# Mutating a minibinder against an ArsR family regulator

The target is an ArsR family transcriptional regulator from Phenylobacterium.

Target sequence: MQQILSDERRLAILRCLWKSPGHCANEEVLGKYLRQVALYGGCDATRSALDHLDRVGAVHTRMHLSLMVAELTRRGADAAEGCTELEGVPKVGADCPY

Starting binder sequence: SSEAELERALEEVRELADELETEEELLDAVAELADVLVDEFDDAEVTQLIFAFADRYVDNHDIGDGRIDIYNEVWWRIARVVDEKKEANQ

Structure prediction before any mutation:
């Protein structure tokens, strides 16, 4: 159960970033998106998901104004579009709700 | 206390947000508000205050789809103002 929610949270973050101007958003904006799709697990869960996505090369993270900021890489954009699979990130299906 | 000052500021920005009618008004006000708040609050508090301001607008207008775009635009306006002020003070 917890692993399934963690995996879906990572995908939802990629989808949010892919839809965002510049493919970039901070952890507060991402948290608001996760609440919309019922996947929010708190600040630590958001940062944990971003750390994972950074580790697999899907995003670059940095700190700005005391918030973690994530920017999609090309690899992350490909995963958000369903063009590739990443460790710990569900494949985007035709019925993806985020 | 610092917490009391922040709580009063949160109430004030929400009252200001009640006067906003359009997204353009929100974004213009965000830049002006950020410029004032950076002199009184640290970065985390400024961010909290401006997102509370934006949250109130989004709620008042019952914005569902598209609210993430608004929050991203608000963020970039805050970041620009804060970065410009820090560079000017170097």

None of these binders has been made or assayed; all structures and binding effects are predictions.

## Trial 1: W75Q and W76I

Two neighboring tryptophans in the binder's helix 4 become glutamine and isoleucine. The starting design cannot be placed reliably on the target, so their contacts are unknown.

In a word, the prediction for this pair is worse, and the parent sequence stays. The variant's placement is also uncertain, leaving no contacts to explain the result.

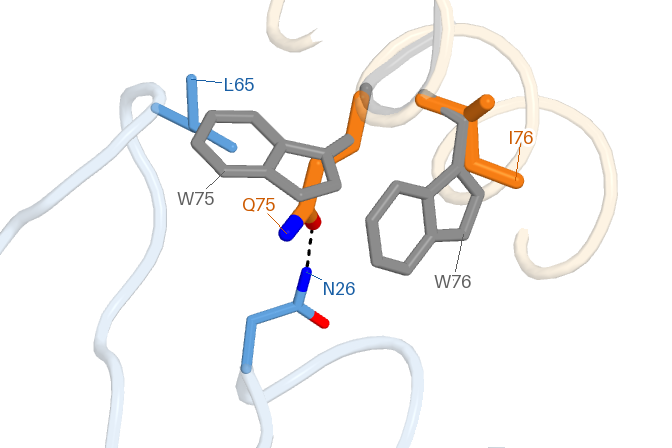
W75Q and W76I near target Asn26 and Leu65, with the old binder laid onto the new pose, old side chains gray, new ones orange and target residues blue. Each close-up shows one of several predicted models, with close polar atoms joined by dashes; some don't hold up in repeat predictions, and the text doesn't count them.

## Trial 2: A44L and R67Q

Binder Ala44 in helix 3 grows to leucine, and Arg67 in helix 4 becomes an uncharged glutamine. Neither has a known partner.

The model reports essentially unaltered binding, and neither mutation is kept. How the binder sits remains unresolved.

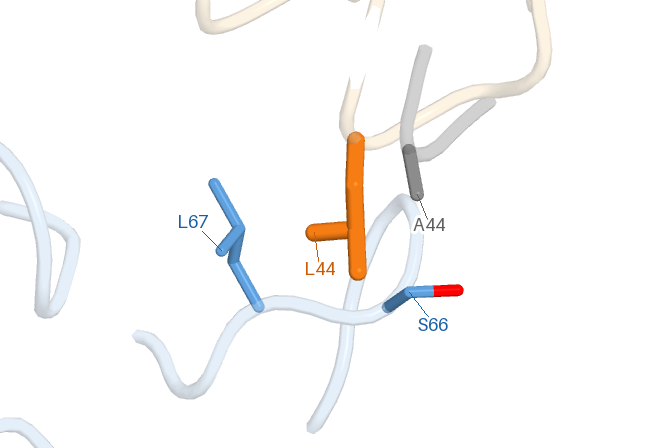
A44L with target Ser66 and Leu67.

## Trial 3: G64A

Binder Gly64, a loop residue with undetermined contacts, gains a methyl group that restricts its backbone.

The G64A variant seems, as modelled, to bind about as strongly as the parent sequence, which is retained. No dependable binding geometry emerges.

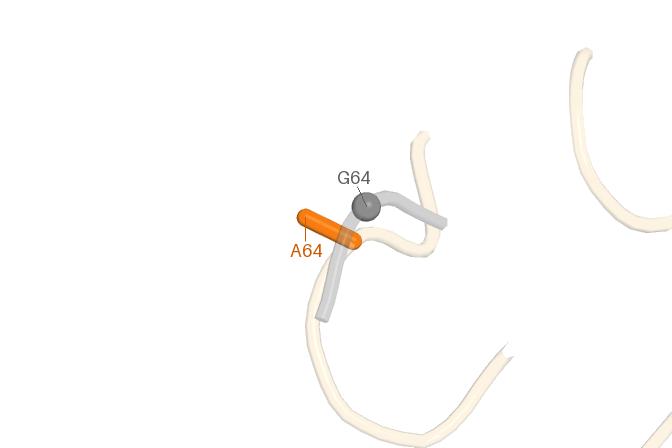
G64A, with no target residue close enough to draw.

## Trial 4: W75F

Binder Trp75 in helix 4, whose partners are still unknown, becomes phenylalanine, a smaller aromatic residue with no polar ring atom.

The sequence containing W75F is predicted to bind more tightly and becomes the parent sequence. The binder now settles into a defined position, with Phe75 against target Asn26, His64, Leu65, Leu67 and Val69. A compact phenyl ring probably fits this partly hydrophobic patch, formed mostly by strands, better than the bulkier indole.

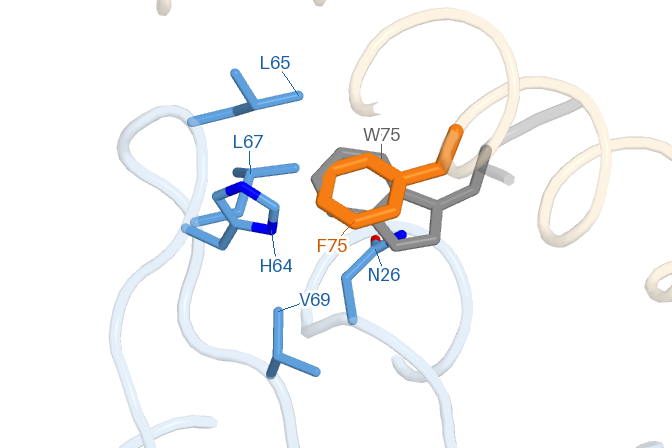
W75F among target Asn26, His64, Leu65, Leu67 and Val69.

## Trial 5: D55P

Binder Asp55 in helix 3, which forms a salt bridge with target Lys32, becomes proline.

Summed up briefly, D55P is predicted to be far worse, and it is discarded. The binder no longer docks convincingly. Proline removes the negative charge and lacks the backbone NH that helices rely on, so both a lost ion pair and a distorted helix may contribute.

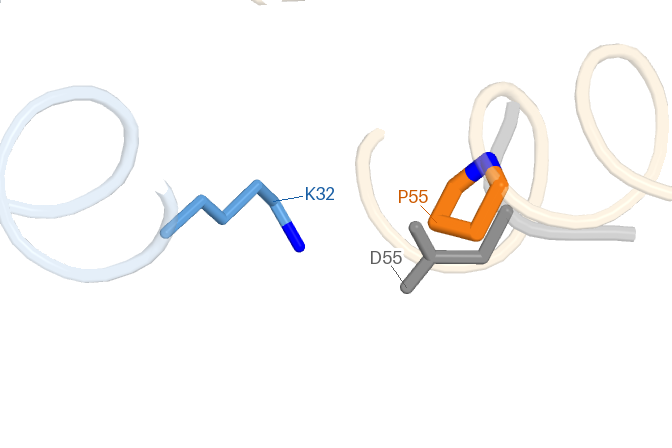
D55P with target Lys32.

## Trial 6: D65H

Binder Asp65, a loop residue resting against target Gln36, becomes histidine.

The computed result for D65H is about the same binding, so Asp65 stays. His65 finds no lasting partner, while binder Phe51 picks up target Val29. The loop's contact with Gln36 appears dispensable.

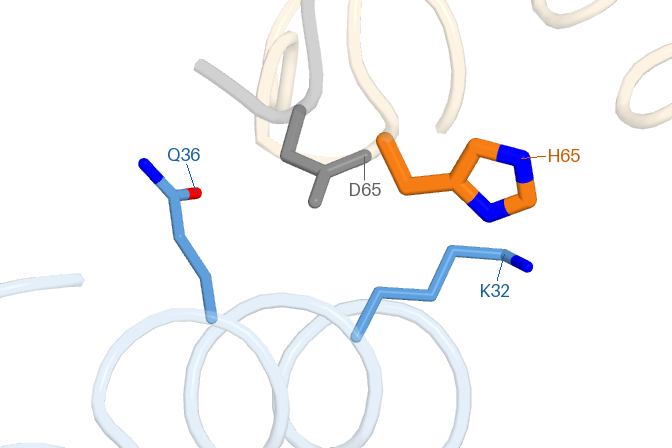
D65H with target Lys32 and Gln36.

## Trial 7: A44K and F51L

In helix 3, binder Ala44, which grazes target Ser66, becomes lysine. Binder Phe51, which lies against target Glu28, becomes leucine.

It seems from the prediction that this variant binds less strongly than the parent sequence, and it is dropped. Lys44 meets target Leu67, and Leu51 meets target Val29 and Lys32. Binder Thr47 shifts from target Leu65 to Leu67, while binder Ile68 and Asp69 reach target Cys16 and Pro21, respectively. However, the binder loses its Asp65 contact with Gln36 and its Asp55 salt bridge. The rearrangement may cost more than it gains, though neither mutation can be blamed alone.

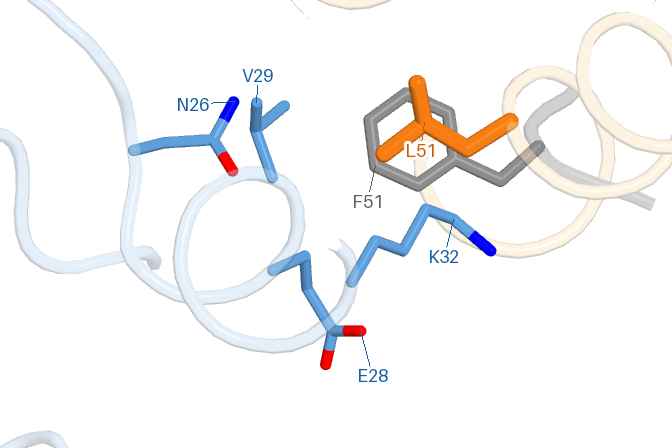
F51L with target Asn26, Glu28, Val29 and Lys32.

## Trial 8: A44G

Binder Ala44, in light contact with target Ser66, loses its methyl group.

The sequence containing A44G is expected to bind with much the same tightness and is not adopted. Gly44 skims target Leu65 and Ser66. Binder Ile68 gains target Lys32, while binder Trp76 loses target Val69. The methyl group seems to add little at this edge of the interface.

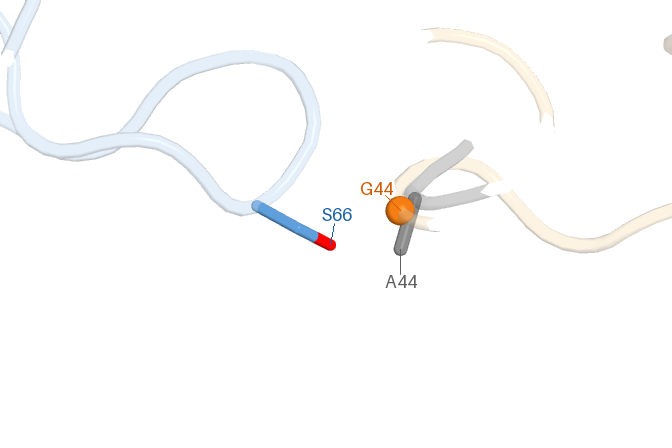
A44G with target Ser66.

## Trial 9: V46I

Binder Val46 in helix 3 has no persistent contact with the target. Isoleucine extends it by one carbon.

If I had to sum up the prediction for V46I in a word, it would be better, and the mutation joins W75F in the parent sequence. Ile46 does not engage the target either, but binder Thr47 adds target Leu67, and binder Phe51 adds target Val29 and Lys32. The larger side chain may adjust the binder's own packing and so present helix 3 more favorably.

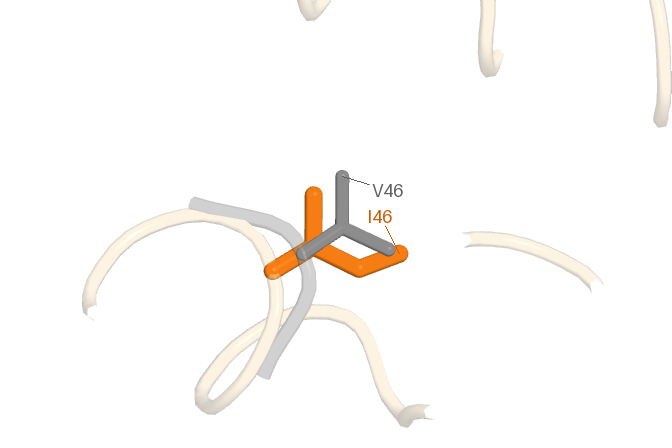
V46I, with no target residue near enough to show.

## Trial 10: T47V and R67S

Binder Thr47 in helix 3, lying against target Leu65 and Leu67, becomes valine. Binder Arg67, which brushes target Gln36, becomes serine.

The model returns little change in binding, and the parent sequence stands. Val47 keeps both leucine contacts, as suits a side chain shaped like threonine, and Ser67 hydrogen-bonds to Gln36. Both mutations may be tolerated, or their effects may cancel.

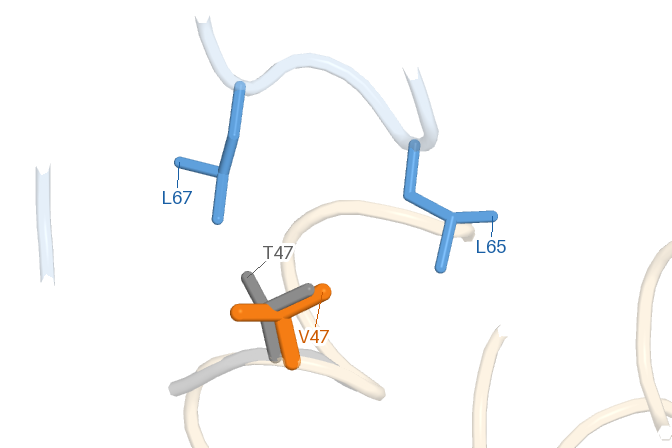
T47V with target Leu65 and Leu67.

## Trial 11: W76T

Binder Trp76 in helix 4, which leans on target Cys24 and Val69, shrinks to threonine.

The W76T variant appears in the model to bind less strongly than the parent sequence, so Trp76 remains. Thr76 makes no sustained contact, and neighboring Phe75 also loses target Val69. The large ring probably covers this nonpolar spot and helps seat its neighbor, which a short side chain cannot do.

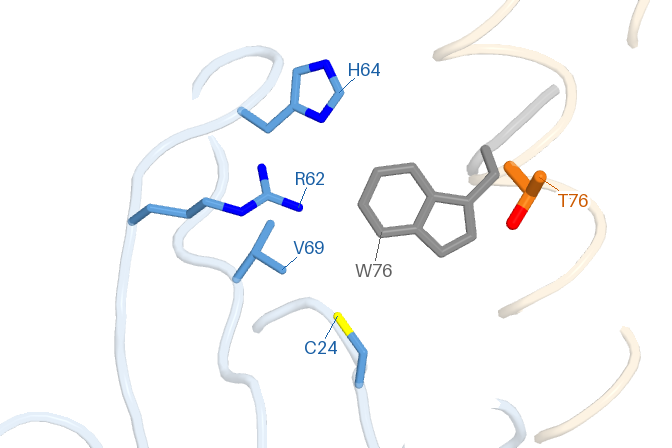
W76T with target Cys24, Arg62, His64 and Val69.

## Trial 12: F51Q and Y71E

Binder Phe51, touching target Glu28, Val29 and Lys32, becomes glutamine. Binder Tyr71 in helix 4, also against Lys32, becomes glutamate.

The sequence containing both is predicted to bind far more loosely and is rejected. It has no reliable placement on the target. The rings likely provide broad surfaces for the valine and the hydrocarbon stem of the lysine, which flexible polar side chains replace poorly. Their individual shares are unknown.

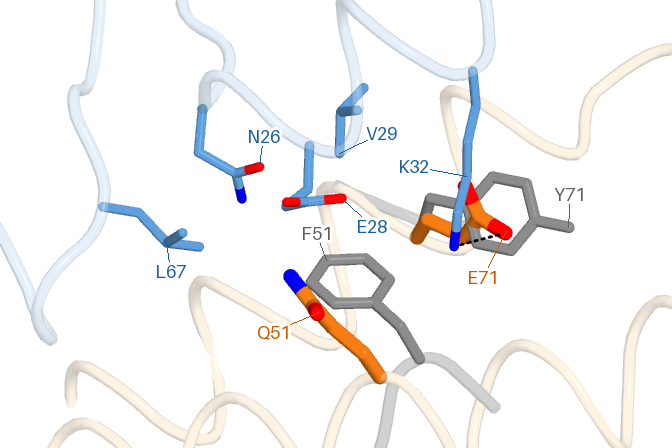
F51Q and Y71E with target Asn26, Glu28, Val29, Lys32 and Leu67.

## Trial 13: D69S and D83K

In helix 4, binder Asp69, just reaching target Ser20 and Pro21, becomes serine. Binder Asp83, hydrogen-bonded to target His64, becomes lysine.

Put briefly, the predicted outcome is far worse, and both aspartates stay. Ser69 only grazes Pro21, Lys83 has no stable partner, and binder Asn72 gains a hydrogen bond to target Ser20. Lysine cannot accept a hydrogen bond as aspartate does, so losing the His64 link is a plausible cause, although D69S may contribute.

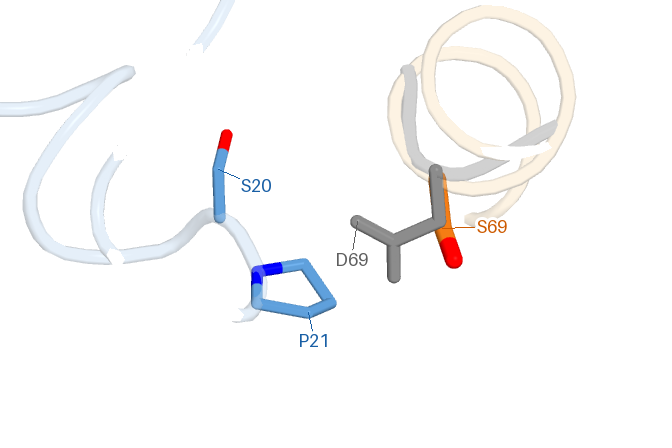
D69S with target Ser20 and Pro21.

## Trial 14: D65H

This loop mutation returns in a parent sequence carrying V46I, where binder Asp65 has no regular target contact.

Model output for D65H again shows roughly unaltered binding, and it is not kept. Histidine also stays unengaged, which suggests that this side chain matters little here.

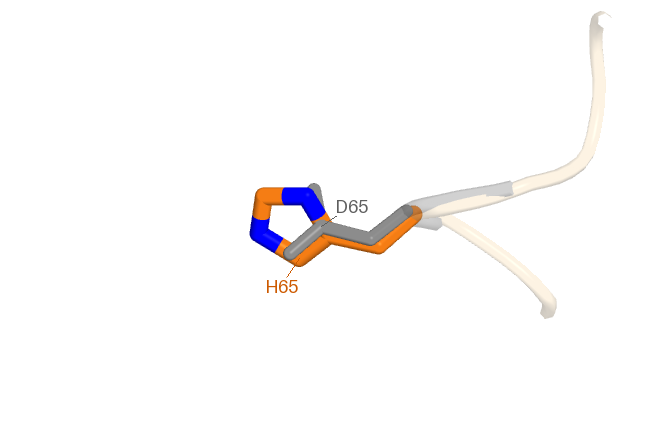
D65H, with no target residue within drawing range.

## Trial 15: F53M and K86R

Binder Phe53 in helix 3 becomes methionine, and Lys86 in helix 4 becomes arginine. Neither original residue consistently touches the target.

This variant seems, by prediction, to bind more strongly than the parent sequence, and both mutations are carried forward. Met53 remains outside the interface, while Arg86 makes only glancing contact with target Leu65. The contacts hardly explain the gain. Altered packing within the binder is possible, but neither mutation can take sole credit.

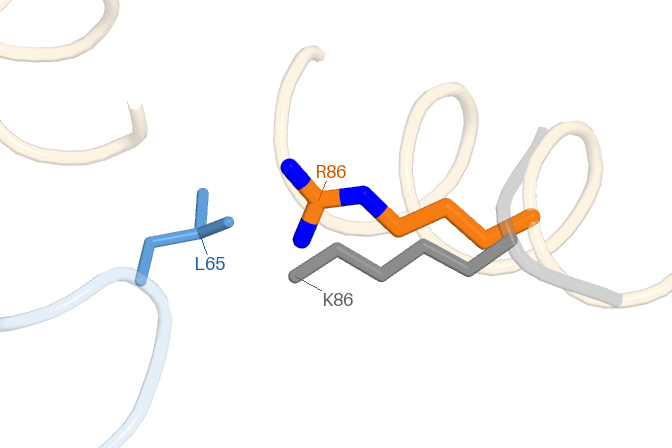
K86R with target Leu65.

## Trial 16: D65H and G66E

Binder loop residues Asp65 and Gly66, both without a steady target partner, become histidine and glutamate.

The sequence containing this pair is computed to bind more loosely and is set aside. His65 forms a backbone hydrogen bond with target Gln36, which Glu66 also brushes, and binder Ile78 reaches target Leu65. Meanwhile, binder Phe51 loses target Val29 and Lys32, and binder Tyr71 loses Val29. Since D65H alone is neutral in earlier backgrounds, suspicion falls on G66E or the combination. Replacing glycine may reshape the loop and disturb the aromatic contacts.

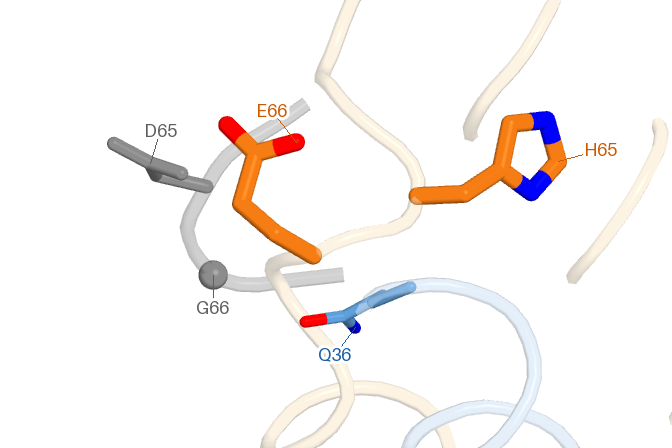
D65H and G66E with target Gln36, the old binder laid onto the new pose.

## Trial 17: T47V and E73Q

Binder Thr47, against target Leu65 and Leu67, again becomes valine. Binder Glu73 in helix 4, with no lasting target contact, becomes glutamine.

In one word, the modelled effect is worse, so neither is retained. Val47 holds both leucines, binder Asp43 gains a hydrogen bond to target Ser66, and target Leu65 trades binder Ala79 for Ile78. These contacts offer no clear explanation. The neutral result in trial 10 hints at E73Q, but the accompanying mutation and the parent sequence both differ.

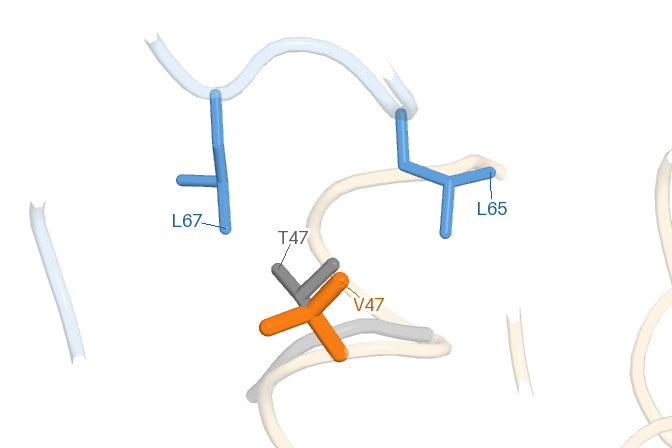
T47V beside target Leu65 and Leu67.

## Trial 18: D43Q and D69M

Binder Asp43 in helix 3, touching target Leu65, becomes glutamine. Binder Asp69, resting on target Pro21, becomes methionine.

The model predicts impaired binding, and the parent sequence is unchanged. Gln43 keeps Leu65, but Met69 lets go of the target. Binder Asn72 hydrogen-bonds to target Ser20, giving up its bond to the backbone of target Cys24 and its contact with Ala25. The Ser20 bond also appears in trial 13, so Asp69 may help orient Asn72, though neither trial isolates it.

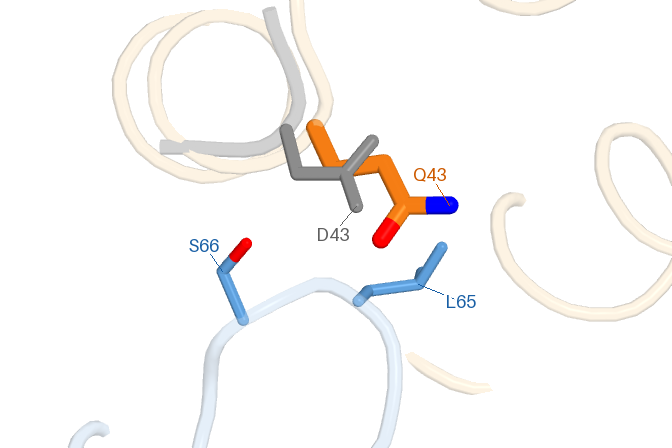
D43Q with target Leu65 and Ser66.

## What this target wants from a binder

The best design comes from trial 15 and carries V46I, F53M, W75F and K86R. It is predicted to bind far better than the start, with a confidently modelled interface.

Final binder sequence: SSEAELERALEEVRELADELETEEELLDAVAELADVLVDEFDDAEITQLIFAMADRYVDNHDIGDGRIDIYNEVFWRIARVVDEKREANQ

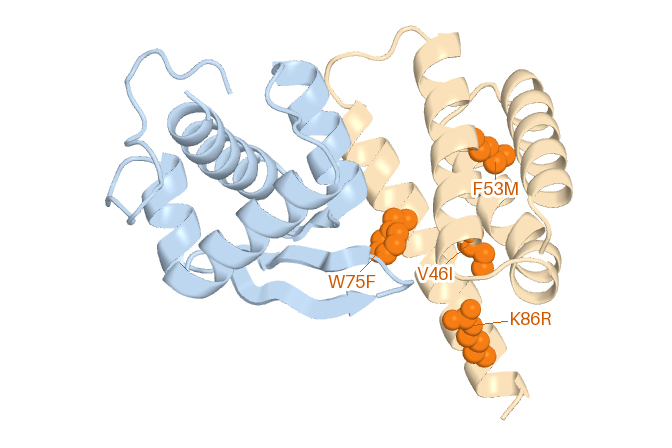
The whole final complex, with the target pale blue, the binder pale orange and side chains that differ from the start as orange spheres.

The predictions favor an aromatic center on binder helices 3 and 4. Position 75 prefers phenylalanine to tryptophan against target Asn26, His64, Leu65, Leu67 and Val69, while position 76 prefers tryptophan to threonine beside Val69. Binder Phe51 and Tyr71 cover target Val29 and Lys32. Smaller side chains surround these rings: binder Thr47, Ala79 and Val82 meet target Leu65, and binder Ile68 meets target Lys32 and Tyr33.

The favored design also keeps polar links from binder Asp55 to target Lys32, binder Asp83 to target His64, and binder Asn72 to the backbone of target Cys24. Away from the main contacts, the predictions favor binder Ile46 and the pairing of Met53 with Arg86.

They disfavor proline at binder position 55 and, as paired changes, polar replacements for Phe51 and Tyr71, serine and lysine for Asp69 and Asp83, and histidine and glutamate for Asp65 and Gly66. New contacts at the rim are a poor guide to predicted affinity when they come at the expense of the aromatic center or these polar links.